Replacements in a minibinder against the TonB C-terminal protein of Spirosoma fluviale

The starting design is a 75-residue minibinder: DELVRRLKAYLDSLGLQYNVHIYLRDDGRARIKMKVDGYEREENVYIPKDKWNFNYIKRVLSDILEKMIDEKEAQ

Its target is the TonB C-terminal protein of Spirosoma fluviale, possibly a single domain of it: MIYIAFSNPPQQMRKAFLTVVILVSWQLSQAQPKLDTKDTVGFRNKDGIEEVLPSYTGGRQKFFITLGKTLKYPDIPVKFAPSGQVIVSFFIETDGSMSVADTDLTPLSFKRKVPQEIQEQFRRDIVKEIHRTFAAMPPWTPATYGGKPVRVKMKMPLNMLLE

In silico complex, binder last:
């Protein structure tokens, strides 16, 4: 039998650190994905046209848990594993399905000694896995403009959790 | 060791306050106790020894997290 236990600091202890640690851990806690809706087609019109942002059943937290559940990081020896992020741009279609618009791999960082062929294979593998994952995930409730479903573009970082 | 580090990084990336206990048996019986944002859940699951890896256990923990969030929303 193997026993594994892990936790993060208690809420009150984190609250006591918030004033000082916010500046440092905000920069270091880039592990938390962000959805950027600024690249979307629709926005609120002050002349009375209703715009509704896309939503995920269970909210933003459920979306990221579902993503983490579905995504399988490519198999790579730890000594070769990259750090950093992939920036994923995707559409939420009028039926709520997701389609990948772009994958920006420039924020990935490999150690200098990692052979270029291994780096290129990992880049191909993570892009393929991102496409599979987004295609396999449950749909969103689509955005609407004046009550009509519209396509929107979203952007998020995907952290490498390989080290 | 490496598994624990990756699982911590994953749960940290979700912005959750957590305490996780995982008991793994060689026969594949596993018990997982999770405390998340003041909620508790214990699950008995099958995790055979060849599945003691990051991708598989991440999926199992994520399944439990989904259940905990669904229960929280229902209250």
């Amino acid at each position: 039998m193997i026993y594994i236990a892990f936790s993060n600091p208690p809420q009150q202890m984190r609250k006591a650190f918030l004033t000082v640690v916010i500046l440092v851990s905000w920069q270091l806690s880039q592990a938390q994905p962000k959805l950027d809706t600024k690249d979307t087609v629709g926005f609120r019109n002050k002349d009375g046209i209703e715009e509704v942002l896309p939503s995920y059943t269970g909210g933003r937290q459920k979306f990221f848990i579902t993503l983490g559940k579905t995504l399988k990081y490519p198999d790579i020896p730890v000594k070769f594993a990259p750090s950093g992020q992939v920036i994923v741009s995707f559409f939420i279609e009028t039926d709520g399905s997701m389609s990948v618009a772009d994958t920006d791999l420039t924020p990935l960082s490999f150690k200098r000694k990692v052979p270029q062929e291994i780096q290129e294979q990992f880049r191909r593998d993570i892009v393929k896995e991102i496409h599979r994952t987004f295609a396999a995930m449950p749909p969103w409730t689509p955005a609407t403009y004046g009550g009509k479903p519209v396509r929107v573009k979203m952007k998020m970082p995907l952290n490498m959790l390989l080290e | 060791d490496e598994l624990v580090r990756r699982l911590k990084a994953y749960l940290d990336s979700l912005g959750l306050q957590y305490n996780v206990h995982i008991y793994l048996r060689d026969d594949g019986r596993a018990r997982i106790k999770m405390k998340v944002d003041g909620y508790e859940r214990e699950e008995n699951v099958y995790i055979p020894k060849d599945k003691w890896n990051f991708n598989y256990i991440k999926r199992v923990l994520s399944d439990i997290l989904e259940k905990m969030i669904d229960e929280k929303e229902a209250q």

The binder's first strand pairs backbone to backbone with the target's N-terminal stretch, from I2 to N8. Binder V4, L7, L11, Y18 and V20 gather around target F6, while Y10, on the binder's first helix, rests against target G68 and L161. The binder's second helix lies along the target helix that carries K62, I65 and K69, meeting its lysines with acidic side chains.

All structures and changes in binding described here are computational predictions, and none has been checked by measurement. Each round starts from the best design so far, called the template.

Round 1. The replacement N19E, in the binder's first strand, is predicted to be neutral. Glutamate lies against target S7 just as asparagine does, which suggests that the added charge matters little here. Contacts appear between binder L16 and target Q61 and between binder E73 and target G58, without evident benefit. The starting design remains the template.

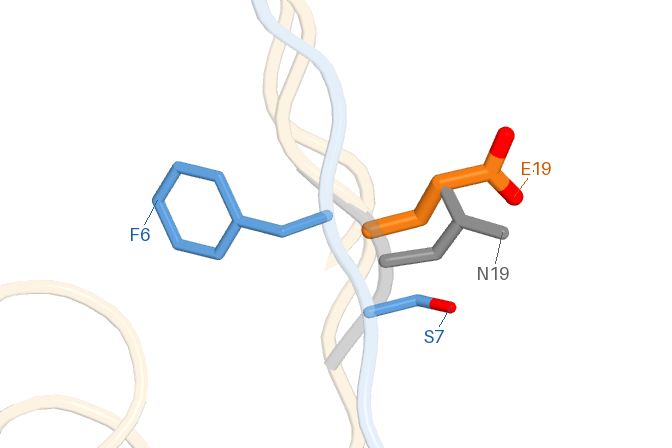
N19E beside target F6 and S7, with the old side chain in gray, the new one in orange and target residues in blue. In every panel, a dashed line is a polar contact in that particular model; only those that persist from model to model count as bonds in the text.

Round 2. With D63G in the second helix, computed binding goes up. The aspartate forms a salt bridge with target K69, whereas glycine hardly reaches that lysine. Meanwhile binder L16 meets target Q61 and binder I69 meets target K62. Exposed salt bridges often contribute little because water competes for both charges, and the new packing may outweigh the loss. D63G enters the template.

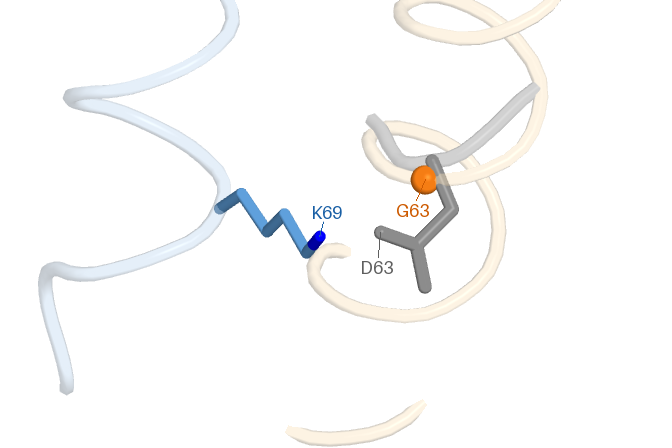
D63G shown with target K69.

Round 3. R5W in the first helix and L65N in the second are together computed to be strongly unfavorable. In the template, binder R5 touches target E163 and hydrogen-bonds to its backbone, and binder L65 makes a nonpolar contact with target I65. The variant cannot be placed reliably on the target. Losing the arginine or putting a polar amide against isoleucine could each be costly, but their effects cannot be separated. Neither is kept.

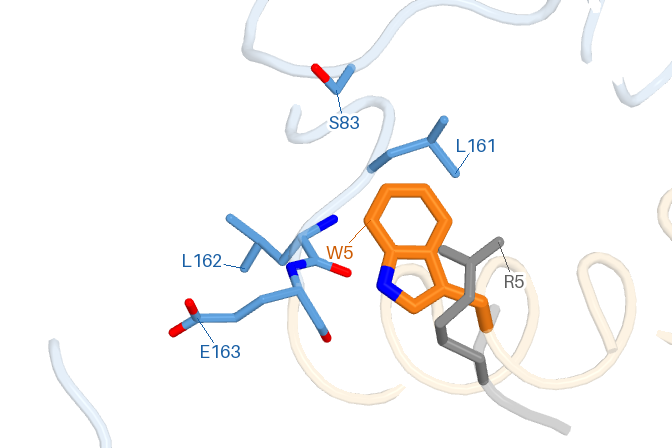
R5W with target S83, L161, L162 and E163.

Round 4. Y10F with N55H underperforms by a wide margin in silico. The template's Y10 lies on target G68 and L161, and its N55, in the second helix, contacts target K72 and Y73 and hydrogen-bonds to the Y73 backbone. The replacements remove a hydroxyl and exchange an amide for a ring. No dependable bound arrangement emerges to show which matters, and the template stands.

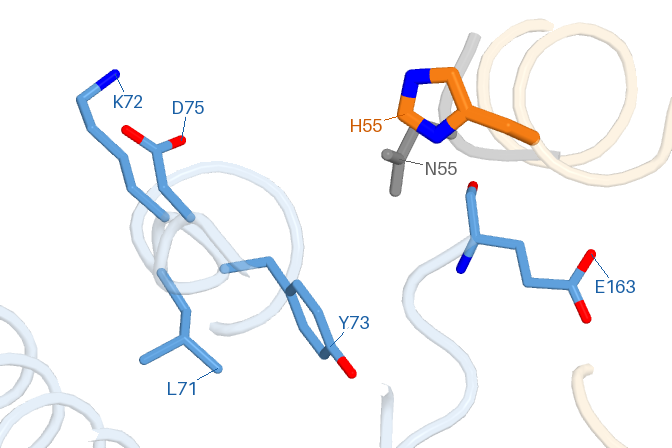
N55H among target L71, K72, Y73, D75 and E163.

Round 5. Y10M is predicted to be highly deleterious. The binder's position on the target is again uncertain, and this time a single replacement is responsible. Target G68 has no side chain and so leaves a flat patch of helix, which a tyrosine ring plausibly covers better than flexible methionine. The template keeps Y10.

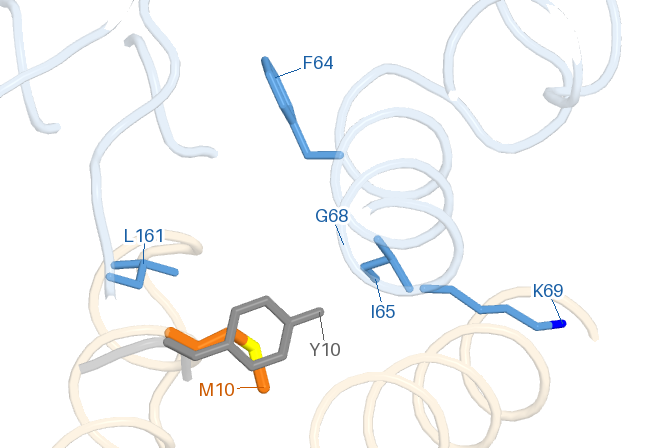
Y10M with target F64, I65, G68, K69 and L161.

Round 6. With R6E in the first helix, computed binding goes down sharply. Both side chains touch target L162. Elsewhere, binder F54 gains contact with that leucine and binder I69 parts from target K62, small shifts that do not explain the drop. Repulsion between the new glutamate and the target's acidic last residue, E163, is one possible cause. R6 stays.

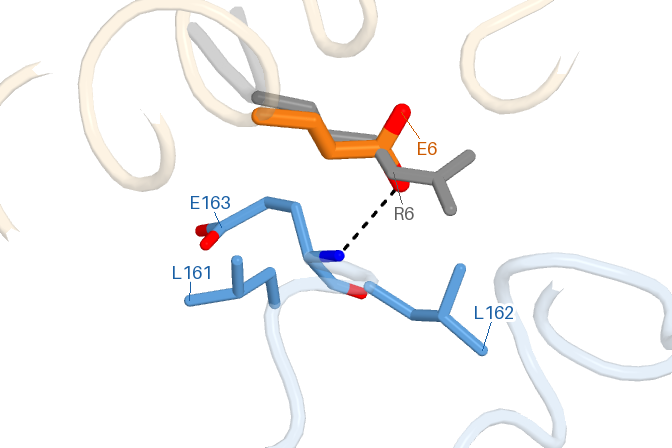
R6E near target L161, L162 and E163.

Round 7. Y39Q in the third strand, combined with R59K in the second helix, outperforms the template in silico. Binder position 39 has no lasting contact with the target in either form, and position 59 only grazes target K69 before and after. Farther away, binder R5 trades its hydrogen bond to the backbone of target E163 for a salt bridge with that residue. The benefit may be indirect and cannot be assigned to either replacement. Both are carried forward.

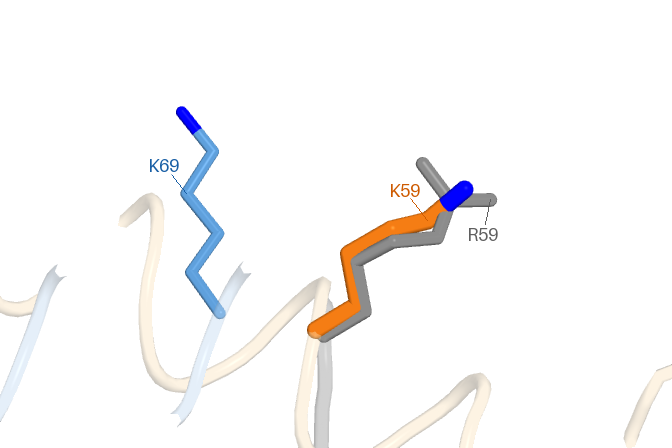
R59K shown with target K69.

Round 8. E66I, in the second helix, is predicted to be beneficial. The glutamate touches target K62, hydrogen-bonds to target T66 and forms a salt bridge with target K69. Isoleucine gives these up and settles against target I65 and T66, while binder I69 loses its contact with target I65. This part of the target helix seems to reward nonpolar packing, perhaps because isoleucine sheds water more cheaply than a carboxylate does. E66I joins the template.

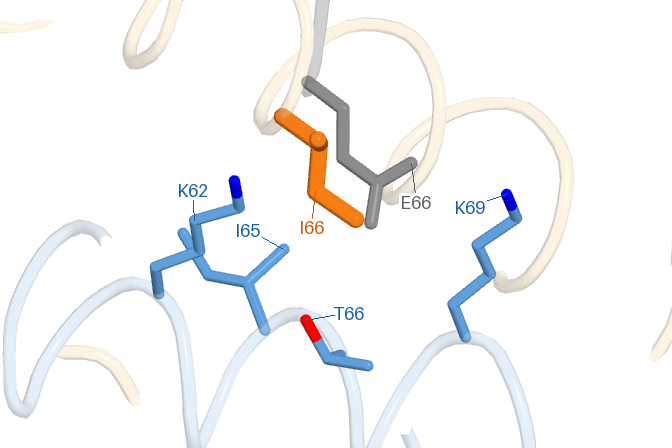
E66I facing target K62, I65, T66 and K69.

Round 9. I69V, a turn farther along that helix, leaves computed binding about level. Valine is a carbon smaller but still reaches target K62, so the extra bulk of isoleucine appears to add little. The template retains I69.

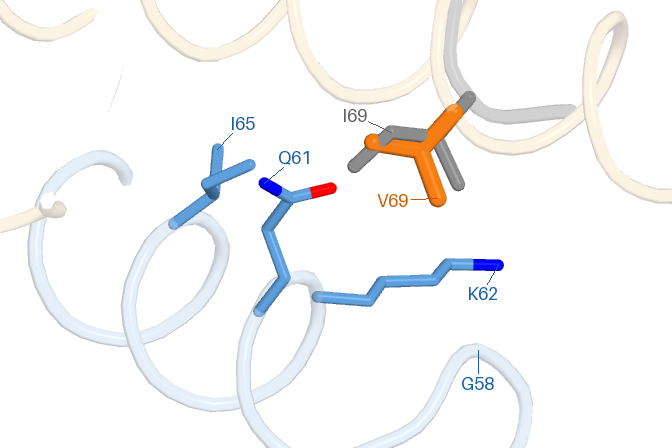
I69V with target G58, Q61, K62 and I65.

Round 10. The pair Y10W and N55S is computed to be very unfavorable. There is no trustworthy model of the complex to compare with the template, where Y10 covers target G68 and L161 and N55 bonds to the backbone of target Y73. Tryptophan may be too large for its site, or serine too short for that hydrogen bond, and the round does not distinguish these possibilities. Both are dropped.

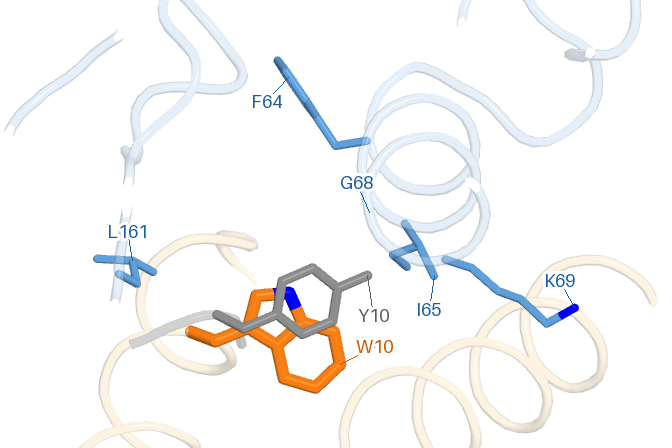
Y10W alongside target F64, I65, G68, K69 and L161.

Round 11. S13L and L65I together perform on a par with the template in silico. In the first helix, leucine reaches target N159 and L161, where serine has no stable contact. At binder position 65, isoleucine preserves the contact with target I65. Binder R6 moves its hydrogen bond from the backbone of target L162 to that of L161, and binder L11 loses touch with target F6. Gains and losses may cancel, and the template is unchanged.

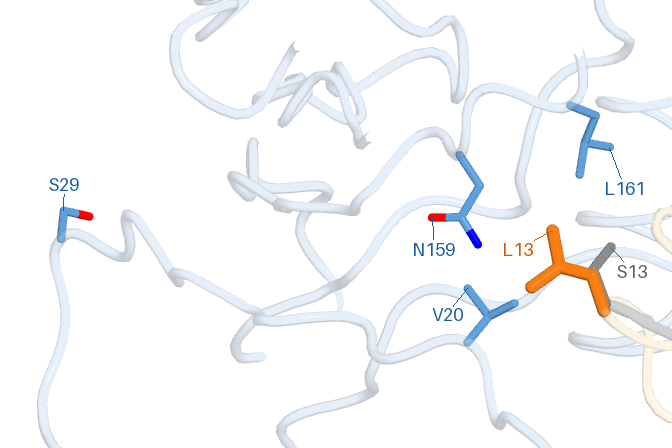
S13L with target V20, S29, N159 and L161.

Round 12. Under Y18E and F54I, computed binding goes down steeply. Binder Y18, in the first strand, lies along target F6, S7 and N8 and hydrogen-bonds to N8 through its backbone; glutamate keeps only the S7 contact. At binder position 54, isoleucine holds target Y73 but loses L161. The whole binder shifts: its V4 and L7 leave target F6, V4 moves to target I4, and its K8 loses a hydrogen bond to target S7. Either aromatic ring may help hold the binder in position. Neither replacement is adopted.

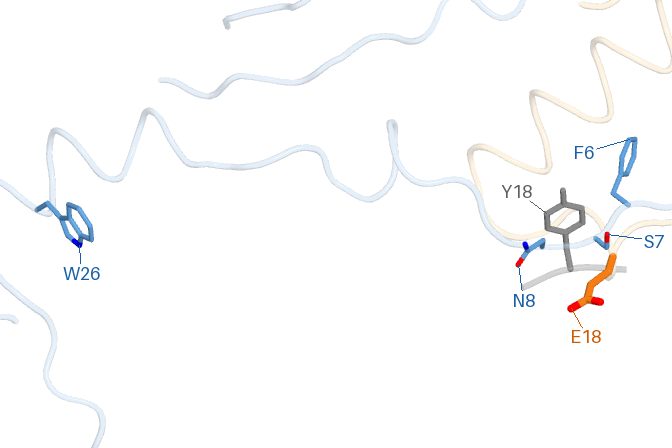
Y18E with target F6, S7, N8 and W26.

Round 13. V20Y, in the first strand, is predicted to be deleterious. Tyrosine keeps both the backbone pairing and the packing with target F6. However, binder D12 loses its hydrogen bond to target N8, and binder H21 comes away from target A5. New contacts from binder V4 to target I4 and from binder I66 to target K69 do not compensate. The larger ring may crowd a well-filled site, and valine stays.

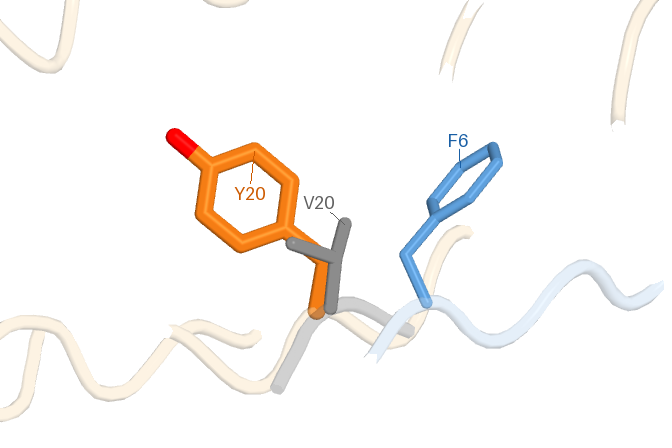
V20Y next to target F6.

Round 14. S62F, in the second helix, underperforms severely in silico. The small serine sits against target K69, and with phenylalanine the binder has no well-defined placement. A likely reading is that the two helices pass too closely here to admit a ring. The template keeps S62.

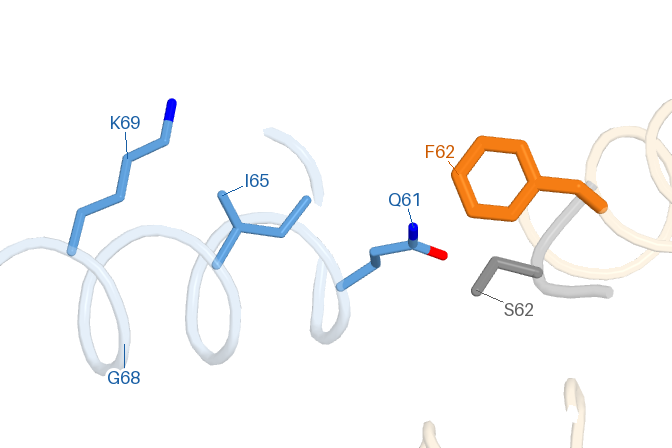
S62F with target Q61, I65, G68 and K69.

Round 15. E2Y with L16M is predicted to be neutral. At the start of the first helix, tyrosine keeps the contact with target V78 and adds L162. In the loop after that helix, methionine keeps the backbone hydrogen bond to target N8 and reaches target Q61 and I65. Binder K8 loses contact with target F6, and binder R6 switches its hydrogen bond from target L162 to L161. The added packing brings no clear predicted gain, and the pair is not retained.

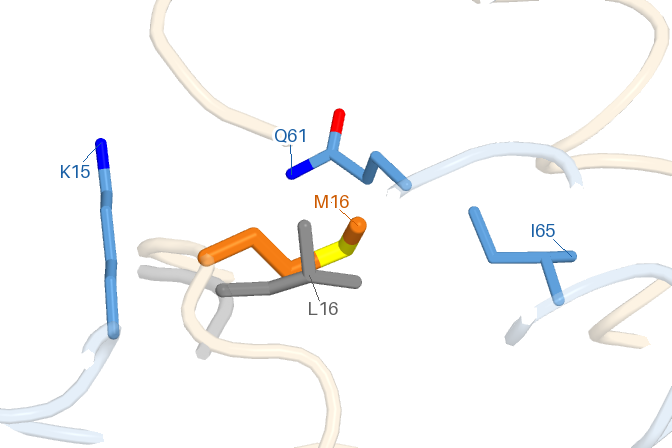
L16M with target K15, Q61 and I65.

Round 16. Y10L together with D37G is computed to be strongly unfavorable. Leucine makes no persistent contact in place of the tyrosine's with target G68 and L161, and glycine, in a binder loop, gives up a faint contact with target Q61. Binder D12 also loses its bond to target N8, and binder L14 leaves target F64. Round 5 makes the loss of tyrosine the likelier cause, though D37G may contribute. The template is unchanged.

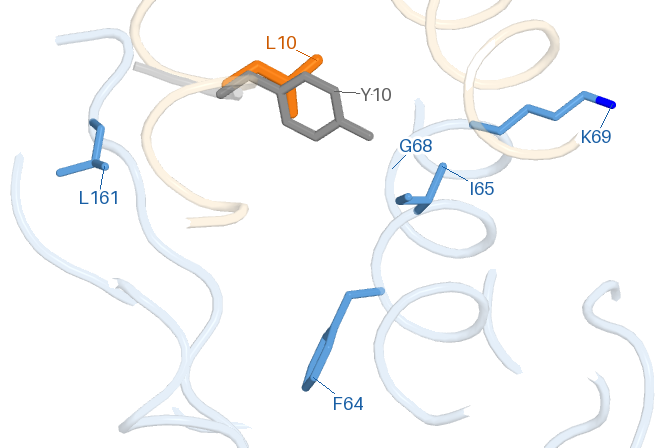
Y10L shown with target F64, I65, G68, K69 and L161.

The best design is the template from round 8, carrying Y39Q, R59K, D63G and E66I. It far outperforms the starting design in silico, and its interface is predicted with confidence.

Final sequence: DELVRRLKAYLDSLGLQYNVHIYLRDDGRARIKMKVDGQEREENVYIPKDKWNFNYIKKVLSGILIKMIDEKEAQ

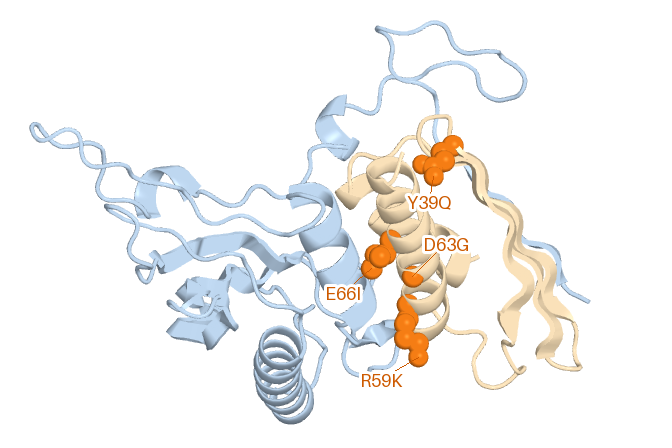
The final complex, with the target in pale blue, the binder in pale orange and side chains that differ from the start as orange spheres.

The predictions favor a binder that pairs a strand with the target's N-terminal stretch and surrounds target F6 with nonpolar groups from binder V4, L7, L11, Y18 and V20, with compact valine preferred to tyrosine at position 20. They favor tyrosine at binder position 10, against target G68 and L161: every variant lacking it fares much worse, although only methionine is tried alone. Binder R5, Y18, F54 and N55 and an aliphatic residue at 65 are prudent to keep, on the weaker evidence of paired replacements.

Along the target helix, the predictions favor nonpolar isoleucine at binder position 66 and glycine at 63 over acids that pair with target K69, and a small side chain at binder position 62. They argue against a bulky ring at 62 and against an acid in place of binder R6 near the target's C-terminus. Extra nonpolar contact from binder positions 2, 13 and 16 offers no computed advantage in the combinations tried.